User: The target is a cupin domain-containing protein from Natrialbaceae: MGSTSDQLAELAGEVFEFADLIDYQTGSIVSRTLVDEEAATLTVFALDDGQTISEHSAPHEATLQVLDGTGRVRIEDETYDLEAGEGIVFPANVPHAVEAPSRFKMLLTMIR

The starting binder is a nanobody, numbered sequentially along its chain: QVKLEESGGGLVQAGRSLRLSCAASEHLSRFDNMGWFRQAPGKERESVAVIFIPPDIPSYADSVKGRFTISRDNAKKTLYLQMNSLKPEDTAVYYCAAVSYSGTRWDSWGQGTQVTVSS

Co-folded model of the target and the binder:
């Protein structure tokens, strides 16, 4: 039983905005895990101005969707600016980074 | 009520190391995020190092990458910050913090431990 499984039960049958599930906090990044199952995780992030999730790679594909604001993503040597409603897929085992030139929120989905 | 208590601060010469500890009153799996923040005199509090849970990936401020390492020991309910190659600009009060289960922001804070780095 994951510590976050009860969070979705509280939302069952209700229309909600993903961006409202998490708040910006000055000078930091905060995340909230909505689903933590063996096959998949869903996590919302709020990145304040100037915050960065530094270059790393992971053994699983992940999808980033922007929920609020504009985010910047680097995959290897390519940089992409994404607006709310847009998304990008991080390939497994490929270095990538996420940057917040201005604050933004995102949903990260990882399938294992 | 979750309690966080920092220890391990002190006066240290530049180039040396310190290890900060943060004891939690609850099992660490009850937090979505844990991390270390610092506040130097006359400055705003800033993020130093955080762990997102899951997938248990750390994120560091640019100013400390390669020098500081965040880690945790679930059995001891303790979060650590290993600070190597300390510089005078690392002088600050260091705070342990957490995002509580169901929380949407950093809402649990320790009282802070002073780190002073002299040349």
């Amino acid at each position: 039983m994951g510590s976050t499984s009860d969070q979705l039960a509280e939302l069952a049958g209700e229309v909600f905005e993903f961006a409202d599930l998490i708040d910006y906090q000055t000078g930091s990044i905060v995340s909230r895990t909505l689903v933590d199952e063996e096959a998949a995780t869903l996590t919302v992030f709020a990145l304040d101005d100037g915050q960065t999730i530094s270059e790393h790679s992971a053994p699983h594909e992940a999808t980033l969707q922007v929920l609020d604001g504009t985010g910047r993503v680097r995959i290897e040597d390519e940089t992409y600016d994404l607006e709310a409603g847009e998304g990008i897929v991080f390939p497994a085992n490929v270095p990538h980074a996420v940057e917040a030139p201005s604050r933004f929120k995102m949903l990260l989905t990882m399938i294992r | 009520q979750v309690k966080l208590e920092e220890s391990g601060g002190g006066l240290v010469q530049a180039g040396r190391s310190l290890r900060l500890s943060c004891a939690a009153s609850e099992h660490l799996s009850r937090f979505d995020n844990m991390g270390w923040f610092r506040q130097a005199p006359g400055k705003e509090r800033e993020s130093v190092a955080v762990i997102f849970i899951p997938p248990d990936i750390p994120s560091y401020a640019d100013s400390v990458k390669g020098r500081f390492t965040i880690s945790r020991d679930n059995a001891k309910k303790t979060l650590y910050l290993q600070m190597n190659s300390l510089k005078p600009e690392d002088t600050a009060v260091y705070y342990c913090a957490a995002v509580s289960y169901s929380g949407t922001r950093w809402d649990s804070w320790g009282q802070g431990t002073q780190v002073t780095v002299s040349s």

All structures and outcomes here come from computation, and none has been measured experimentally.

In the first trial, does Phe52 to Tyr make the binder better or worse?

Advisor: A far worse binder, by prediction. In CDR2, Phe52 rests against the target's Ile29, Ser31 and Phe45. With tyrosine, the complex cannot be modelled reliably, so we can only infer that the added hydroxyl fits poorly in this largely nonpolar spot. The starting design remains the incumbent, the best so far.

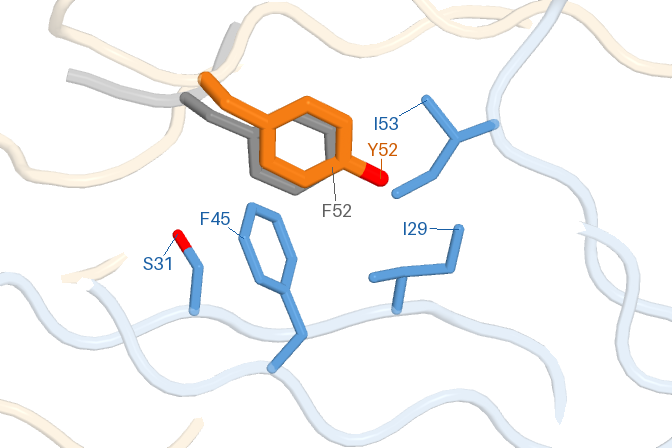
Phe52 to Tyr beside the target's Ile29, Ser31, Phe45 and Ile53, with the old side chain gray, the new one orange and target residues blue. Only one of the repeated predictions is pictured each time, with dashes for its possible hydrogen bonds; a bond that most other predictions lack is treated as absent in the text.

User: For Val99 to Pro, which direction does binding take?

Advisor: Downward: predicted binding deteriorates. Val99 in CDR3 touches the target's Val30, while the proline variant has no trustworthy placement. Proline's rigid backbone may distort the loop, and the replacement is dropped.

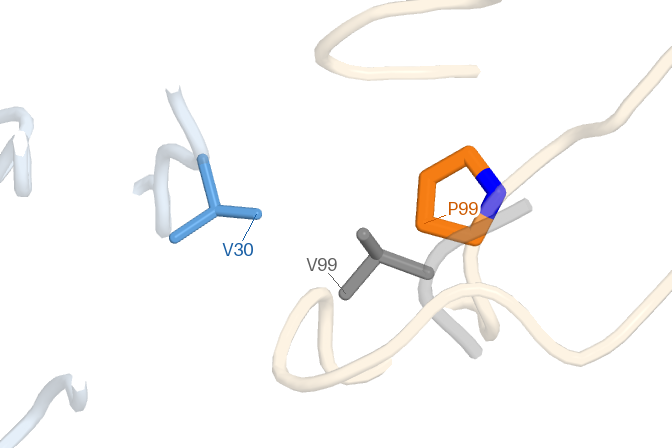
Val99 to Pro, with the target's Val30.

User: If we introduce Phe52 to Tyr together with Thr104 to Val, should we expect improvement?

Advisor: No, expect a large decline. Thr104 in CDR3 touches the target's Ile22 and hydrogen-bonds to its Asp23, a bond valine's side chain cannot make. However, the variant's position on the target is uncertain, and Tyr52 alone already causes a large predicted drop, so valine's effect is unknown. Neither is kept.

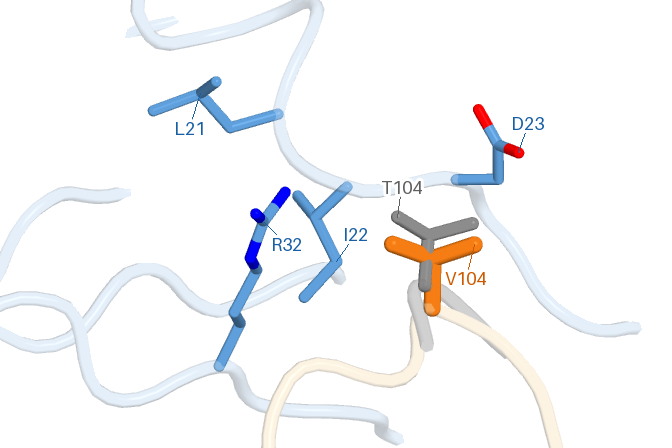
Thr104 to Val, with the target's Leu21, Ile22, Asp23 and Arg32.

User: How does binding shift, if at all, with Pro54 to Ala?

Advisor: It shifts upward in the prediction. Like proline, alanine at this CDR2 position lies against the target's Thr33 and Asp36. It also reaches the target's Thr41 and forms a backbone hydrogen bond to Thr43, while the binder's Pro55 meets the target's Leu108. A small residue without proline's ring may let the loop settle closer. This variant becomes the incumbent.

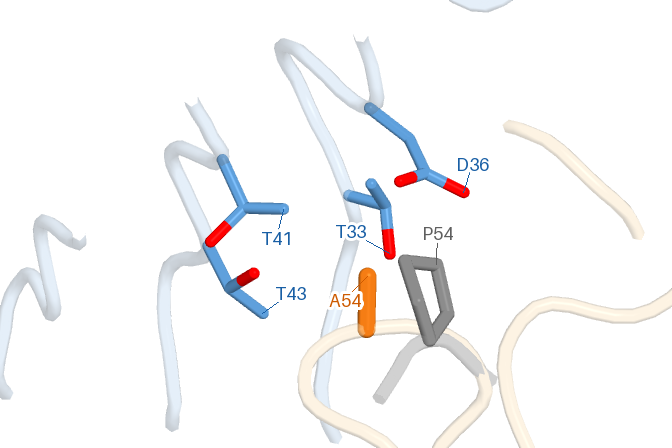
Pro54 to Ala, with the target's Thr33, Asp36, Thr41 and Thr43.

User: Is binding increased, decreased or unchanged by Phe52 to Trp?

Advisor: Decreased, as modelled. Tryptophan keeps the target's Ile29 and Phe45, reaches its Ile53, and hydrogen-bonds to its Ser31. These additions do not explain the decline, though the larger ring may crowd the site. Phe52 stays.

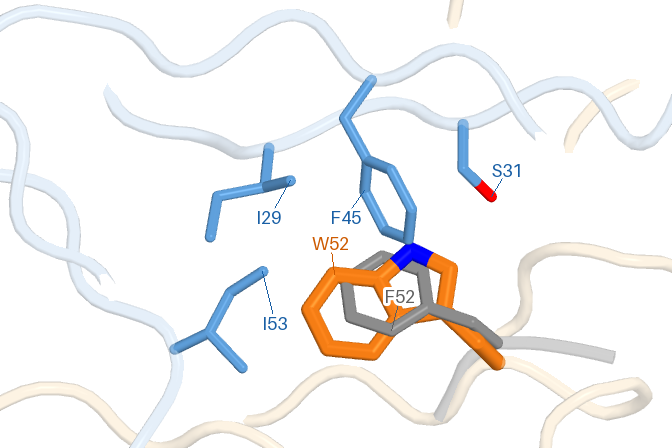
Phe52 to Trp, with the target's Ile29, Ser31, Phe45 and Ile53.

User: Does Thr104 to Asn give a better or a worse binder?

Advisor: A better binder, by prediction. Asparagine retains threonine's contact with the target's Ile22 and hydrogen bond to Asp23, and adds a bond to the Asp23 backbone. Its amide plausibly suits this polar loop, although contacts elsewhere also rearrange. The incumbent now carries Ala54 and Asn104.

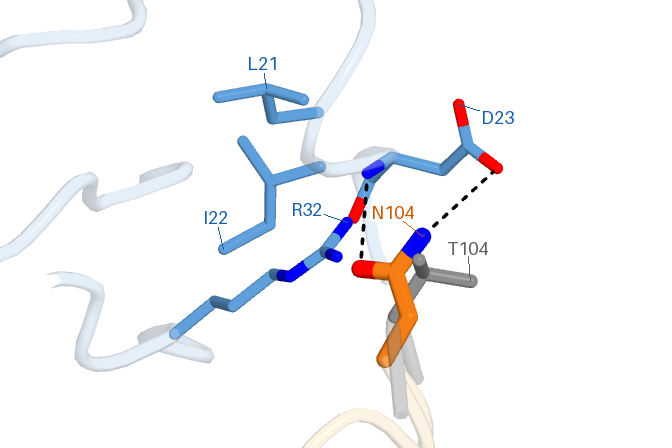
Thr104 to Asn, with the target's Leu21, Ile22, Asp23 and Arg32.

User: Which way does binding move with Phe52 to Leu?

Advisor: Sharply downward, in the model. Leucine still touches the target's Ile29, Phe45 and Ile53 but loses Ser31, and the binder's Tyr60 loses its backbone bond to the target's Ser54. Taken with tyrosine and tryptophan, this suggests the site needs phenylalanine's particular size and flat shape. The incumbent stands.

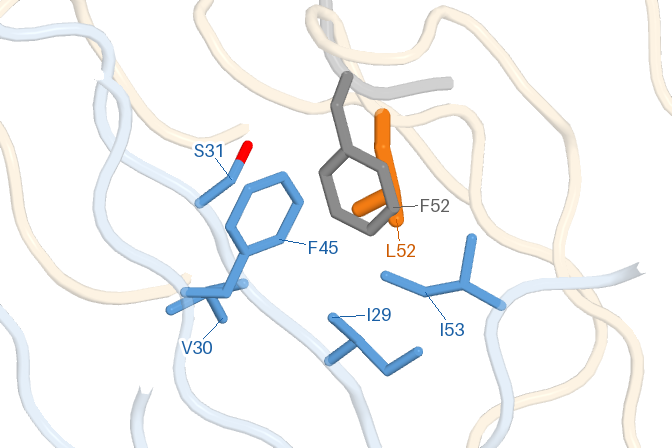
Phe52 to Leu, with the target's Ile29, Val30, Ser31, Phe45 and Ile53.

User: Should we expect Asn33 to Ile to improve the binder?

Advisor: No, expect a large decline. Asn33 in CDR1 lies against the target's Val30 and Ser31, hydrogen-bonding to both the side chain and backbone of Ser31. Isoleucine only grazes the target's Ile29 and Ser31, probably leaving polar groups without a partner. Asn33 is retained.

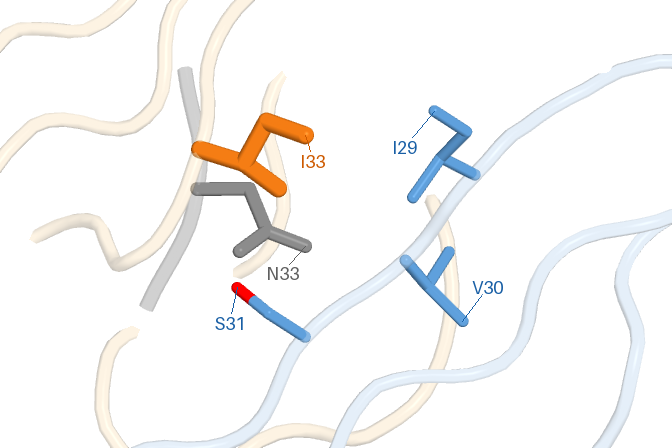
Asn33 to Ile, with the target's Ile29, Val30 and Ser31.

User: Does binding shift with Pro58 to Arg?

Advisor: It doesn't shift appreciably in the prediction. Pro58 in CDR2 only brushes the target's Ser54, whereas arginine forms a hydrogen bond with it, backbone to backbone. Nearby, the binder's Ile57 gains contact with the target's Ile53 while Phe52 and Ser59 lose it, so the changes may cancel. The incumbent is unchanged.

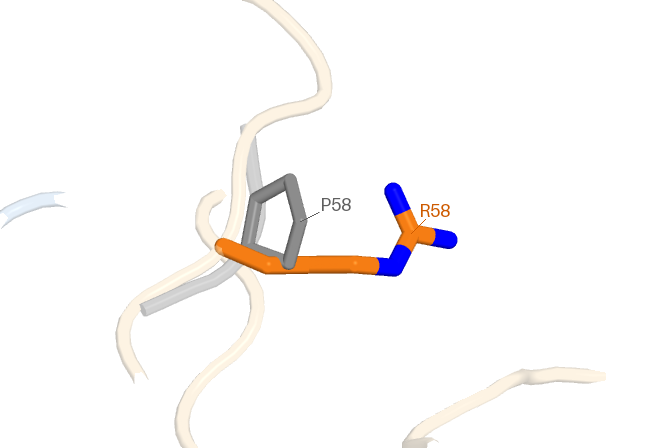
Pro58 to Arg, with no target residue close enough to be drawn.

User: How would you classify the effect of Asn33 to Arg on binding?

Advisor: Essentially unchanged, as computed. Arginine keeps the target's Val30 but gives up asparagine's bonds to Ser31. The binder's Asp32 now hydrogen-bonds to that serine, which may compensate in a way not seen with isoleucine. The replacement is not carried forward.

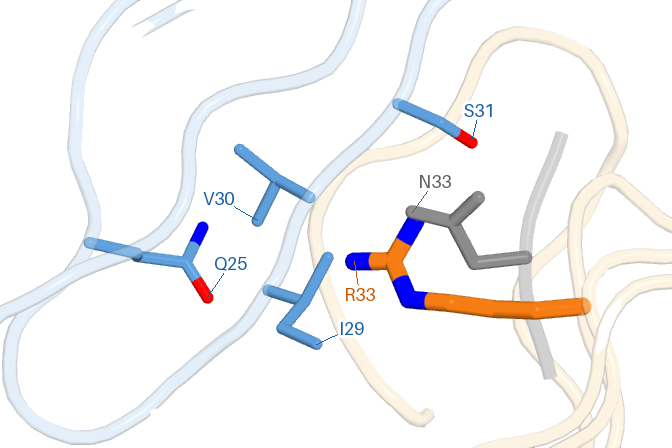
Asn33 to Arg, with the target's Gln25, Ile29, Val30 and Ser31.

User: Is the binder better or worse with Ala54 to Lys?

Advisor: Worse, by prediction. Lysine keeps alanine's contacts with the target's Thr33 and Asp36 and even forms a salt bridge with Asp36, while the binder's Ser59 loses the target's Ile53. The cost of confining a long, charged side chain may outweigh the ion pair. Ala54 stays.

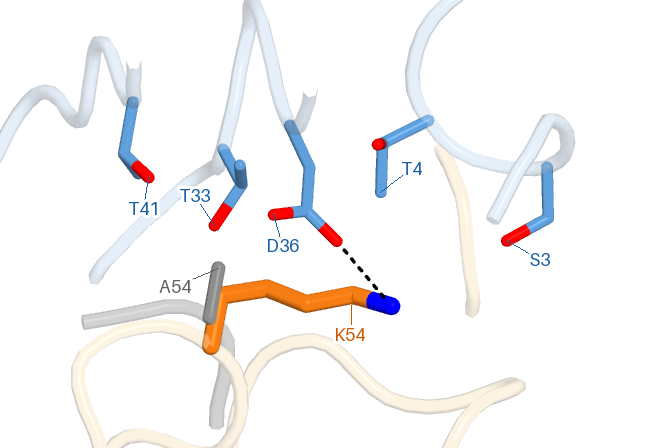
Ala54 to Lys, with the target's Thr33, Asp36 and Thr41 among the residues drawn.

User: For a trial combining Tyr101 to Pro and Ser102 to Gln, what is the direction of change?

Advisor: Downward: predicted binding deteriorates greatly. Tyr101 in CDR3 lies along the target's Gly2, Ser3, Thr4 and Gln7, bonding to the backbone of Ser3 and Thr4, whereas proline makes no lasting contact. Gln102 trades serine's hydrogen bond to the target's Gln7 for one to Glu10, while still touching Gln7. Losing hold of the target's N-terminus is a plausible cause, but the replacements cannot be judged separately. Both are dropped.

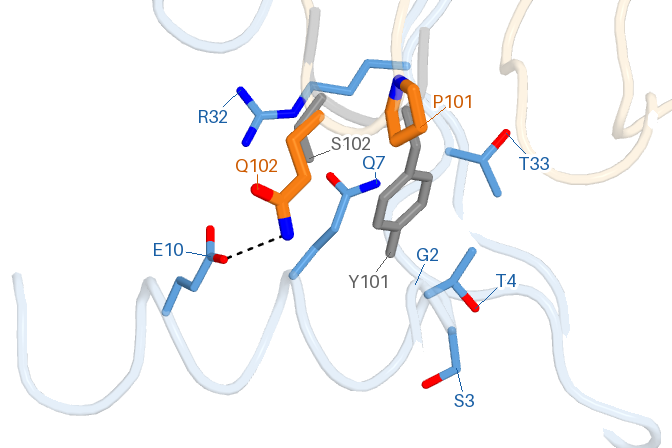
Tyr101 to Pro and Ser102 to Gln, with the target's Gly2, Ser3, Thr4, Gln7 and Glu10 among the residues drawn.

User: If we introduce Ile57 to Tyr, should the binder improve?

Advisor: No, expect a decline. Ile57 in CDR2 touches the target's His56, and tyrosine adds the target's Ile53 and Leu108, while the binder's Ser59 loses Ile53. The broader contact leaves the outcome unexplained, though a rigid ring may fit awkwardly here. The incumbent holds.

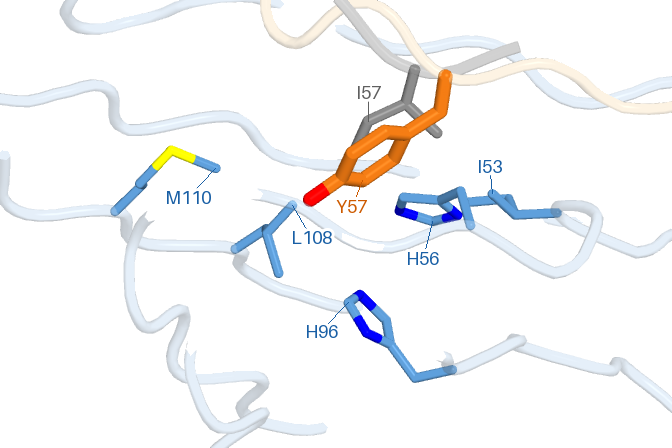
Ile57 to Tyr, with the target's Ile53, His56, His96, Leu108 and Met110.

User: How, if at all, does binding shift with Pro58 to Leu?

Advisor: It shifts upward, as modelled. Where proline scarcely reaches the target's Ser54, leucine makes a backbone-to-backbone hydrogen bond, and the binder's Trp106 regains a backbone bond to the target's Gln25. Arginine makes the same Ser54 bond without a predicted gain, so that bond alone cannot explain leucine's advantage. Leu58 joins Ala54 and Asn104 in the incumbent.

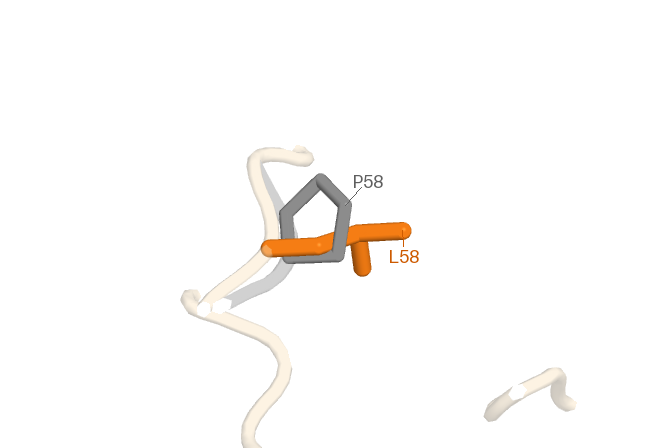
Pro58 to Leu, with no target residue near enough to be shown.

User: Does Val99 to Asn leave binding increased, decreased or unchanged?

Advisor: About unchanged, by prediction. Valine's contact with the target's Val30 gives way to a hydrogen bond with the backbone of the target's Ser31. The exchange seems even, suggesting that this position tolerates a polar side chain more readily than proline. Val99 stays.

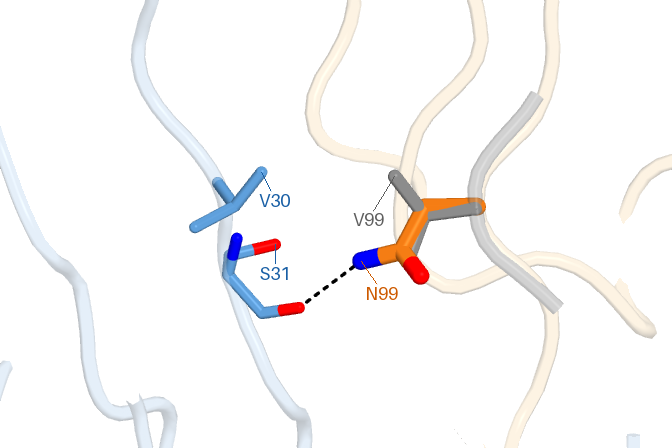
Val99 to Asn, with the target's Val30 and Ser31.

User: Do Ile57 to Met and Tyr101 to Arg together make a better or a worse binder?

Advisor: A better binder, in the prediction. In the incumbent, Ile57 touches the target's Ile53, whereas methionine spreads across its Phe45, Ile53, His56 and Leu108, perhaps helped by flexibility that tyrosine lacks. Arg101 hydrogen-bonds to the target's Ser3, giving up tyrosine's bond to the Ser3 backbone and its contacts with Thr4 and Gln7. Neither replacement is tried alone, so the gain belongs to the pair, and both are kept.

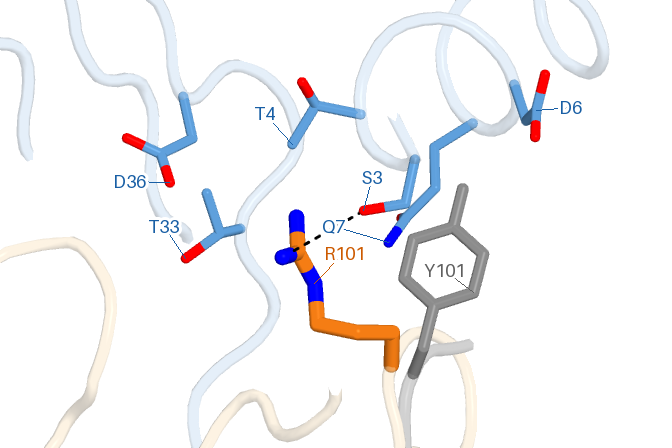
Tyr101 to Arg, with the target's Ser3, Thr4, Asp6 and Gln7 among the residues drawn.

User: Which design is best overall?

Advisor: The one carrying Ala54, Met57, Leu58, Arg101 and Asn104. It is predicted to bind far better than the starting design, with a confidently modelled interface.

Its sequence is: QVKLEESGGGLVQAGRSLRLSCAASEHLSRFDNMGWFRQAPGKERESVAVIFIAPDMLSYADSVKGRFTISRDNAKKTLYLQMNSLKPEDTAVYYCAAVSRSGNRWDSWGQGTQVTVSS

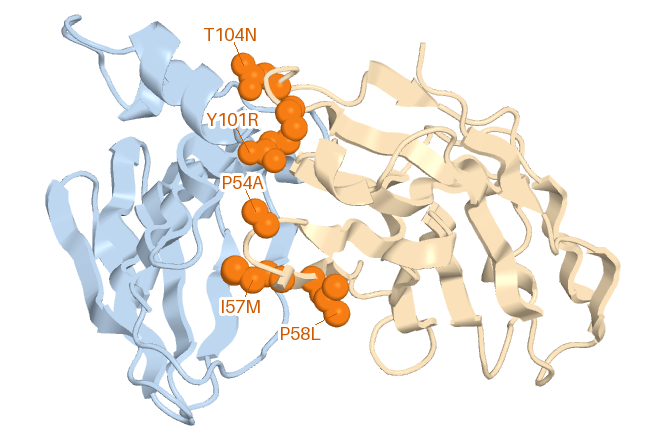
The whole final complex, with the target pale blue, the binder pale orange and side chains that differ from the start as orange spheres.

User: What does this target want from a binder?

Advisor: The predictions favor phenylalanine at binder position 52, against the target's Ile29, Ser31, Phe45 and Ile53, and a hydrogen-bonding partner for the target's Ser31, supplied by Asn33. They favor small alanine at binder position 54, beside the target's Thr33 and Asp36, and leucine at 58, whose backbone pairs with the target's Ser54. Binder position 104 suits asparagine, which in the final model bonds to the backbone of the target's Leu21. The binder's flexible Met57 on the target's nonpolar patch and polar Arg101 at its N-terminal helix are supported only as a pair.

On the binder, the predictions argue against tyrosine, tryptophan or leucine at 52, isoleucine at 33, lysine at 54, tyrosine at 57, proline at 99, and Pro101 combined with Gln102. An added salt bridge or hydrogen bond does not by itself ensure better predicted binding, and how well the side chain fits appears to matter more.